Mutating a minibinder against a Ppx/GppA phosphatase

The target is a Ppx/GppA phosphatase from Betaproteobacteria.

Target sequence: MQTENHQRYLEIRRIVPEGTAITLLHIGDQETSVATGTGSEPEKVLLLDIGSRRTAAEFFFHTPPTPGEIENAIMRVEDEVTRAREIVAAYPMLISSDVSILEIAQIAGGPAGSTLPLPIEAVEHAFALLAGHSLGRPASSAGIPGDPAFAATLLILREFMHHLRFAAISVT

Starting binder sequence: SELRRRVQEEARRKFLRLRLKVTQKDDEPLAQAVYQGIREHRGAIARASDENLLAAFRPFLDMVEEALRRIRQ

This is the structural model for those sequences.
């Protein structure tokens, strides 16, 4: 896990010039990693105890998840993402190479296609679709895959950007 | 108890609805206040005895009404 996170940072750094302060987010199946740095090596790496499959398995037992299930997941995810507050504070450029975040971007863009960098407003819109469906809105207003791991990824991304005050995420 | 289950279910439904509404309002200070209030009132309801459950639920309802009032401004 640590070796994989280090390699992800090195791969991203090949694209982003040295000296640019980045936060690298990876929402994995069992853990979420946050790596920050300005140079060729990550300066700090934090592992969060939330992930697409782990969080879905812990909290989501219905399709769509119930409001109570979403609320319980929000509380756990909020507690975990806020652990990263100190390590991201000086690293304002949020980046990921996660395919699942590209999927969110495409859904948030609708018929017009994805918007990149993905602004938090688009992530909020996708979250609103998920929460609305959970609250009983017709499936015709959804555009969100029914997969509980997707719902967990979306929730983790939204809570991360919201609480740590990232306006956008670049996906490569 | 059945009353506790129903109160907690209703509270969670209202929490999620309030998060939705505040997210649609471009007001970061209000969003932060709502998130903190939900955490506090969820804790208060969880700690309340069954006898005091409705009394713990009332301040949450007051918070919801105040937040909705601010959203409409």
């Amino acid at each position: 896990m640590q070796t994989e996170n280090h390699q992800r940072y090195l791969e991203i750094r090949r694209i982003v010039p040295e000296g640019t302060a980045i936060t690298l987010l990876h929402i994995g199946d069992q853990e979420t990693s946050v790596a920050t740095g300005t140079g060729s090596e990550p300066e700090k790496v934090l592992l969060l105890d939330i992930g697409s499959r782990r969080t879905a398995a812990e909290f989501f037992f219905h399709t769509p998840p119930t409001p109570g299930e979403i609320e319980n997941a929000i509380m756990r995810v909020e507690d975990e993402v806020t652990r990263a507050r100190e390590i991201v504070a000086a690293y304002p450029m949020l980046i990921s190479s996660d395919v699942s975040i590209l999927e969110i971007a495409q859904i948030a863009g609708g018929p017009a296609g994805s918007t990149l960098p993905l602004p938090i407003e688009a992530v909020e819109h996708a979250f609103a679709l998920l929460a609305g469906h959970s609250l009983g809105r017709p499936a015709s207003s959804a555009g969100i895959p029914g997969d509980p791991a997707f719902a967990a990824t979306l929730l983790i991304l939204r809570e991360f950007m919201h609480h740590l005050r990232f306006a956008a995420i670049s996906v490569t | 108890s059945e009353l506790r289950r129903r109160v907690q279910e209703e509270a969670r439904r209202k929490f999620l609805r309030l998060r939705l509404k505040v997210t649609q309002k471009d007001d970061e200070p209000l969003a932060q206040a709502v998130y903190q209030g939900i955490r506090e009132h969820r804790g208060a309801i969880a700690r309340a005895s069954d006898e005091n459950l409705l009394a713990a639920f009332r301040p949450f309802l007051d918070m919801v009404e105040e937040a909705l009032r601010r959203i409409r401004q």

All structures and outcomes described here are computed predictions, with no measurement of affinity behind them.

What does L16H do to the binder's first helix, where L16 rests against the target's P67, I70, E71, A131 and L135 and makes a backbone hydrogen bond to E71? The variant ranks lower than the start, which remains the running best. It cannot be placed reliably on the target, so its contacts are unknown. A polar ring is probably a poor substitute for leucine in such a greasy patch.

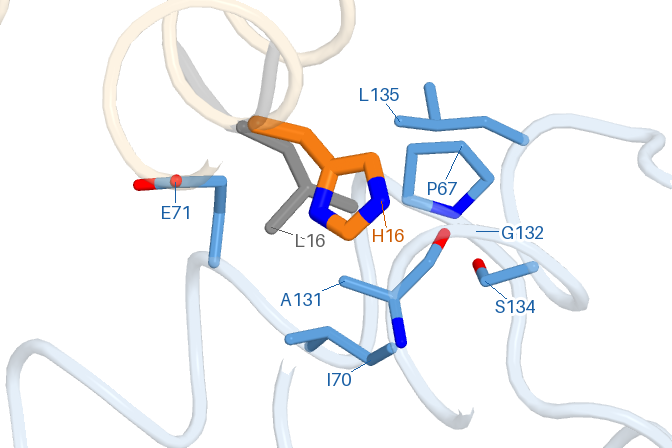
L16H is laid onto the earlier pose near target P67, I70, E71, A131 and L135, with the old side chain gray, the new one orange and target residues blue. These views use one predicted model apiece and draw its polar contacts as dashes; the description keeps to bonds found in a majority of the models.

On the binder's second helix, R39 lies against target M75 and forms salt bridges with E78 and D79. How does R39V fare? Predicted binding is weaker, and no trustworthy bound structure emerges. Valine is short and uncharged, so the likely cost is the pairing with those acidic residues.

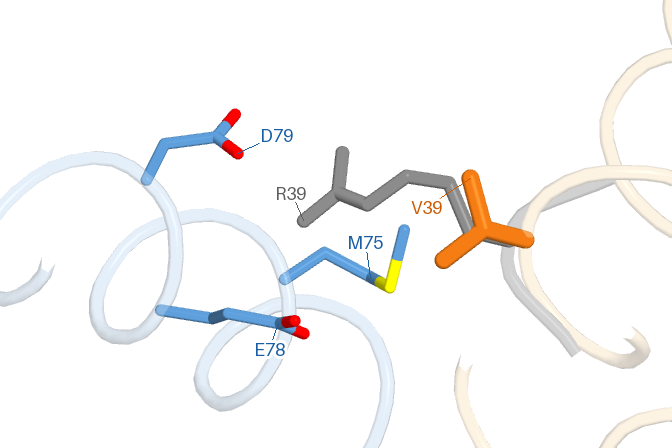
R39V is overlaid on the earlier pose beside target M75, E78 and D79.

One turn along, binder R42 hydrogen bonds to target N72 and touches both N72 and M75. Where does R42N rank? It scores below the running best, with its position on the target left uncertain. Asparagine can also form hydrogen bonds, but it may be too short to reach the same partners.

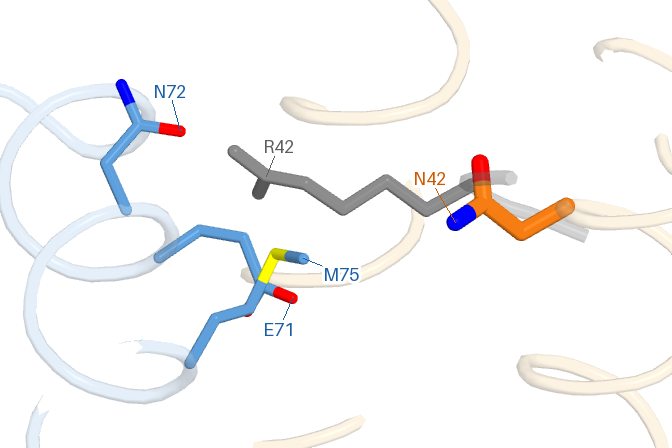
R42N is shown with target E71, N72 and M75.

What if R42A removes most of that side chain while R12K replaces the first-helix arginine that touches target G68 and E71? The pair ranks lower, again without a dependable model of the complex. Losing reach at position 42 would fit the previous round, but the effects of the two mutations cannot be separated.

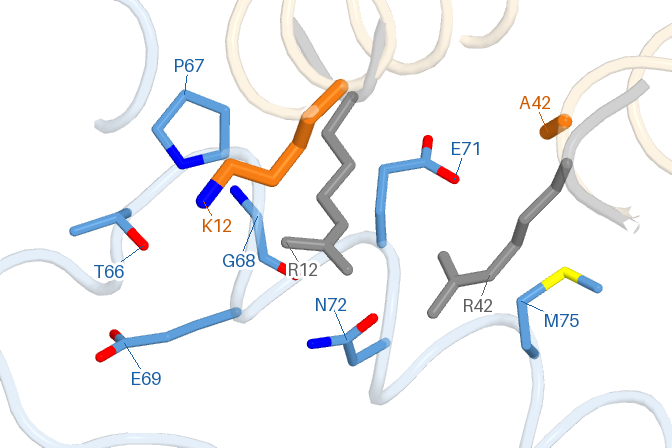
R12K/R42A is superimposed on the earlier pose near target G68, E71, N72 and M75.

Binder A31, on the second helix, only grazes target H162. What comes of A31E? Predicted binding is far stronger, and this variant becomes the running best. E31 hydrogen bonds to H162, suggesting that a longer side chain with an acceptor at its tip reaches a partner alanine cannot use. Other shifts may contribute: binder R13 now touches target L135 and hydrogen bonds to its backbone, and binder L20 meets target F127. Meanwhile, binder L16 and Y35 stop packing against E71 and H162, respectively.

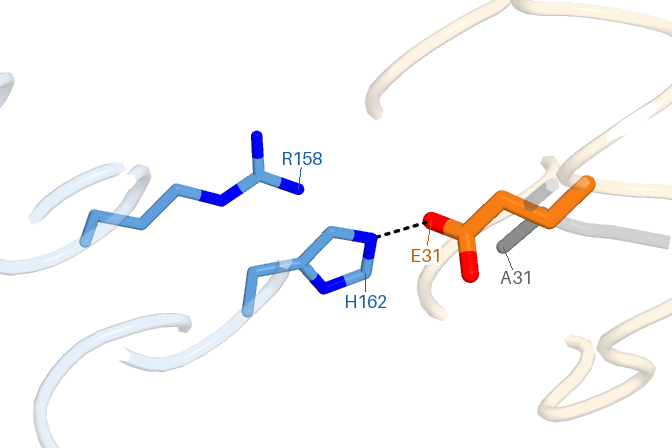
A31E appears beside target R158 and H162.

With binder E31 now bonded to target H162, what follows from reversing its charge through E31R? The variant scores below the running best, so E31 stays. R31 makes only glancing contact with H162, and although binder Y35 returns to that histidine, binder L20 loses target F127 and A131. Arginine cannot accept a hydrogen bond as glutamate does, and its charge may be unwelcome near target R158.

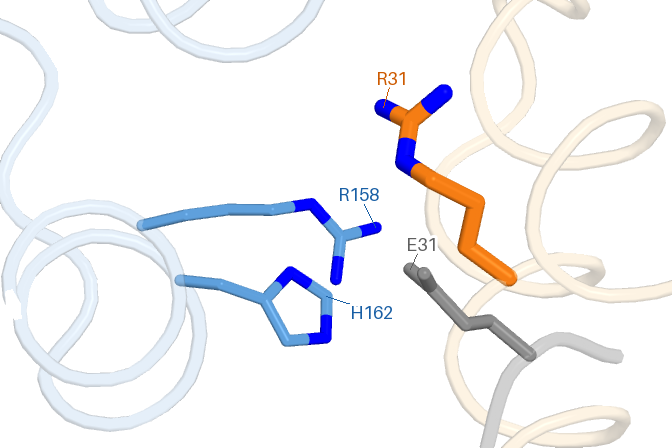
E31R is drawn with target R158 and H162.

Back on the first helix, binder R19 lies along target E71 and I74 and forms a salt bridge with E71. How does R19V compare? It ranks far lower, and its binding geometry cannot be predicted with confidence. Arginine probably does double duty here, covering I74 with its carbon chain while pairing its charge with E71, and valine has neither the length nor the charge.

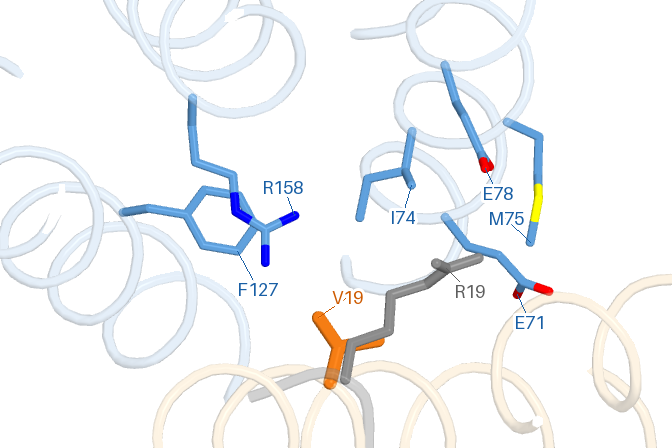
R19V is shown among target E71, I74, M75, E78, F127 and R158.

Binder R12 touches target G68 and E71, while binder R17, also on the first helix, touches target L135. What happens when R12D/R17E makes both acidic? The variant scores far above the running best, and both mutations carry forward. D12 and E17 keep the same neighbors, while binder E28 gains contact with target R165 and binder R42 with target E71. Less positive charge near target R137 may help, but the contacts do not clearly explain so large a gain, and neither mutation can be credited alone.

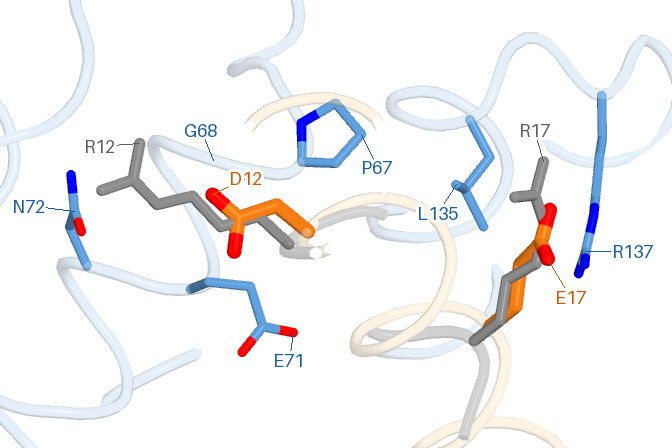
R12D/R17E is shown with target P67, G68, E71, L135 and R137.

Y35, on the binder's second helix, hydrogen bonds to target R158 and leans on H163. What is the effect of Y35T? Predicted binding is weaker. T35 merely brushes target E78 and H163, the bond to R158 is gone, and binder E28 loses target R165. Threonine keeps a hydroxyl group but apparently holds it too close to the backbone.

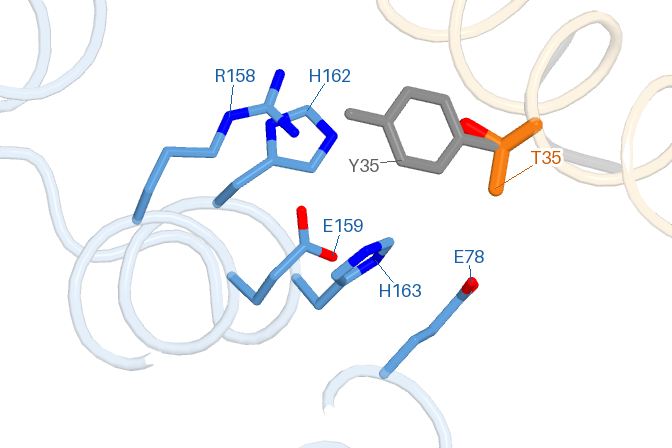
Y35T appears with target E78, R158, H162 and H163.

How does a longer polar side chain, introduced by Y35Q, compare with the tyrosine that spans target R158 and H163? This variant ranks lower than the running best, so Y35 stays. Q35 hydrogen bonds to target H162 and gives up the original partners. Together, the two substitutions suggest that this site favors tyrosine's combination of a broad ring and a distant hydroxyl.

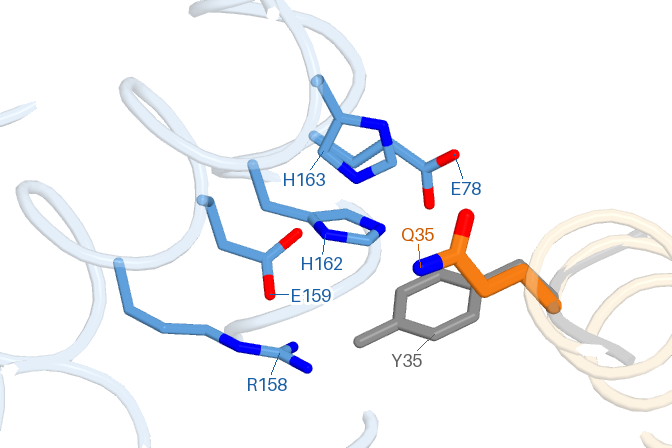
Y35Q is drawn beside target R158, E159, H162 and H163.

Binder L16 sits among target P67, I70, A131 and L135, and binder E17 also touches L135. Where does L16F/E17R land? It scores far below the running best. F16 adds target F127 but loses the backbone hydrogen bond to E71, while R17 still touches L135. Binder D12 and R19 lose packing against E71, as does R13 against L135. The larger ring may push the helix out of place, though undoing part of the earlier acidic pair could also be responsible.

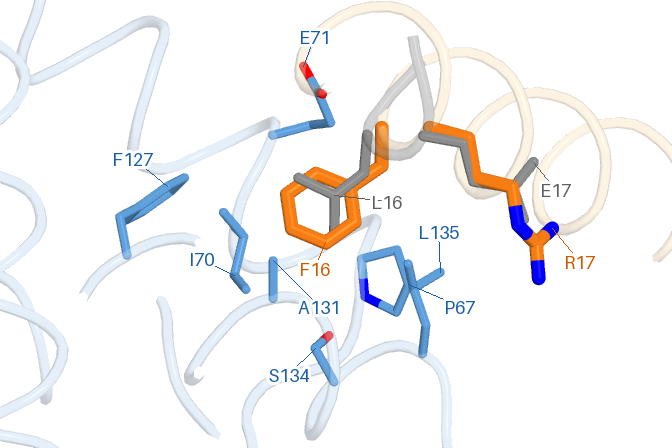
L16F/E17R is shown against target P67, I70, E71, F127, A131 and L135.

What about L16T alone, which puts a smaller, more polar residue into the same patch? Predicted binding is far weaker. T16 keeps the backbone hydrogen bond to target E71, bonds to it further and still touches A131 and L135, but it no longer reaches P67 or I70. Binder R13 and E17 come away from L135, while binder Y35 gains a hydrogen bond to target E159. The added polar contacts seem unable to repay the lost hydrophobic packing.

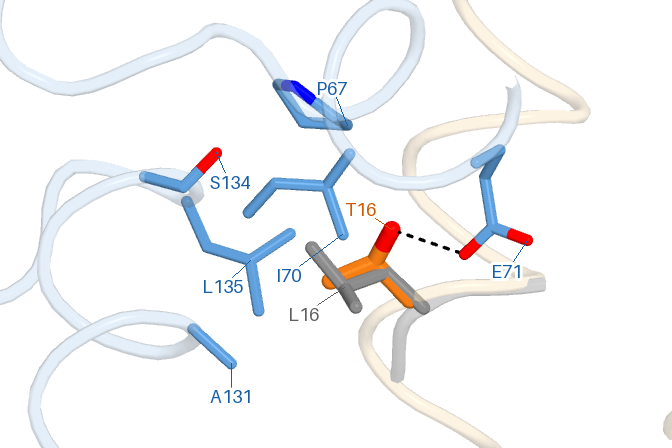
L16T appears among target P67, I70, E71, A131 and L135.

Binder I38, on the second helix, is only just in contact with target E71 and M75. What does I38Y bring? The variant ranks lower. Y38 packs against both residues, but binder D12 and R19 lose their packing against E71, and L16 loses its backbone bond to it. R19 now meets target F127 and lies near the like charge of target R158. The ring probably gains its own contacts by disturbing more useful ones.

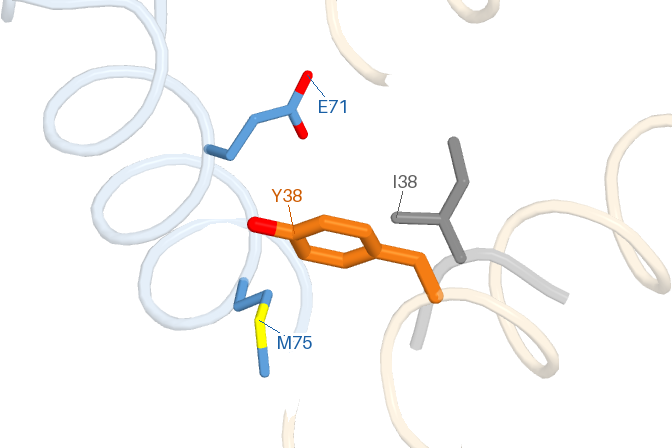
I38Y is shown next to target E71 and M75.

F15, on the binder's first helix, also rests against target E71. How does the design respond to F15A? It scores above the running best and takes its place. A15 still touches E71, while binder D12 no longer does. The contacts offer little explanation, though a small side chain may leave more room around this much-used glutamate.

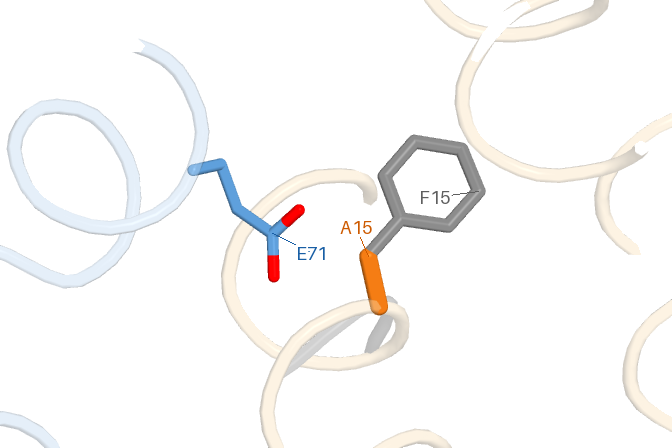
F15A is drawn beside target E71.

Binder T23, on the first helix, touches target E124 and hydrogen bonds to R158, while binder I38 now just skims target E71. What results from T23R/I38H? The pair ranks far lower. R23 forms a salt bridge with target E159 and contacts R158 and H162, bringing its positive charge close to that of R158. H38 hydrogen bonds to E71 and packs against E71 and M75. Binder Y35 trades R158 and H163 for target M75 and E78, and binder E17 loses a salt bridge that it makes with target R137 in the running best. Repulsion at position 23 and a ring at 38 are both plausible causes, and this round cannot tell them apart.

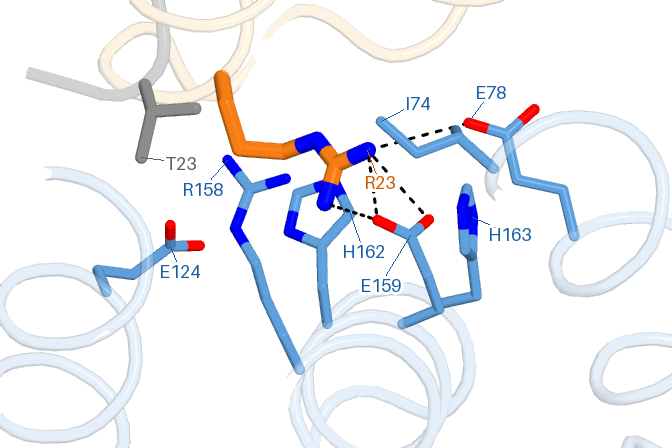
T23R is shown with target E124, R158, E159, H162 and H163.

Binder A15 touches target E71, so what happens when A15H offers that glutamate a polar ring? Predicted binding is far weaker, and A15 is kept. H15 still touches E71 but gains no hydrogen bond, so the contacts leave the size of the drop unexplained. Since alanine outranks both phenylalanine and histidine, small size is probably what suits this position.

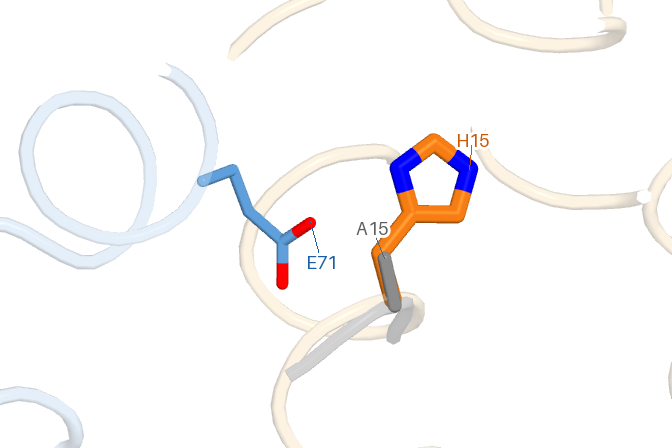
A15H appears next to target E71.

The best design overall carries R12D/F15A/R17E/A31E. It ranks far higher than the start, and its interface is predicted with confidence.

Final binder sequence: SELRRRVQEEADRKALELRLKVTQKDDEPLEQAVYQGIREHRGAIARASDENLLAAFRPFLDMVEEALRRIRQ

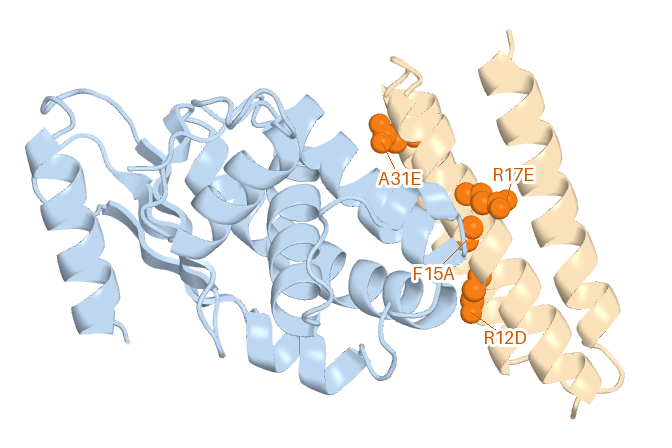
The whole final complex is shown with the target pale blue, the binder pale orange and the side chains that differ from the start as orange spheres.

On the binder's first helix, the predictions favor a medium-sized hydrophobic side chain, leucine, at position 16 against target P67, I70, A131 and L135. Binder L20, which is never varied, extends that patch over target F127, A128 and A131. Long, positive side chains are favored at 19 for target E71, at 39 for E78 and D79, and at 42 for N72.

Toward the target's R158, H162 and H163, the predictions favor hydrogen bonding without positive charge: glutamate at binder position 31, tyrosine at 35 and, less certainly, threonine at 23. They also prefer alanine at 15 and acidic residues at 12 and 17, taken as a pair. They argue against shortening the arginines at 19, 39 and 42, making position 16 polar, or adding rings around target E71 at binder positions 15 and 38, where even a new contact can come at the expense of the surrounding ones.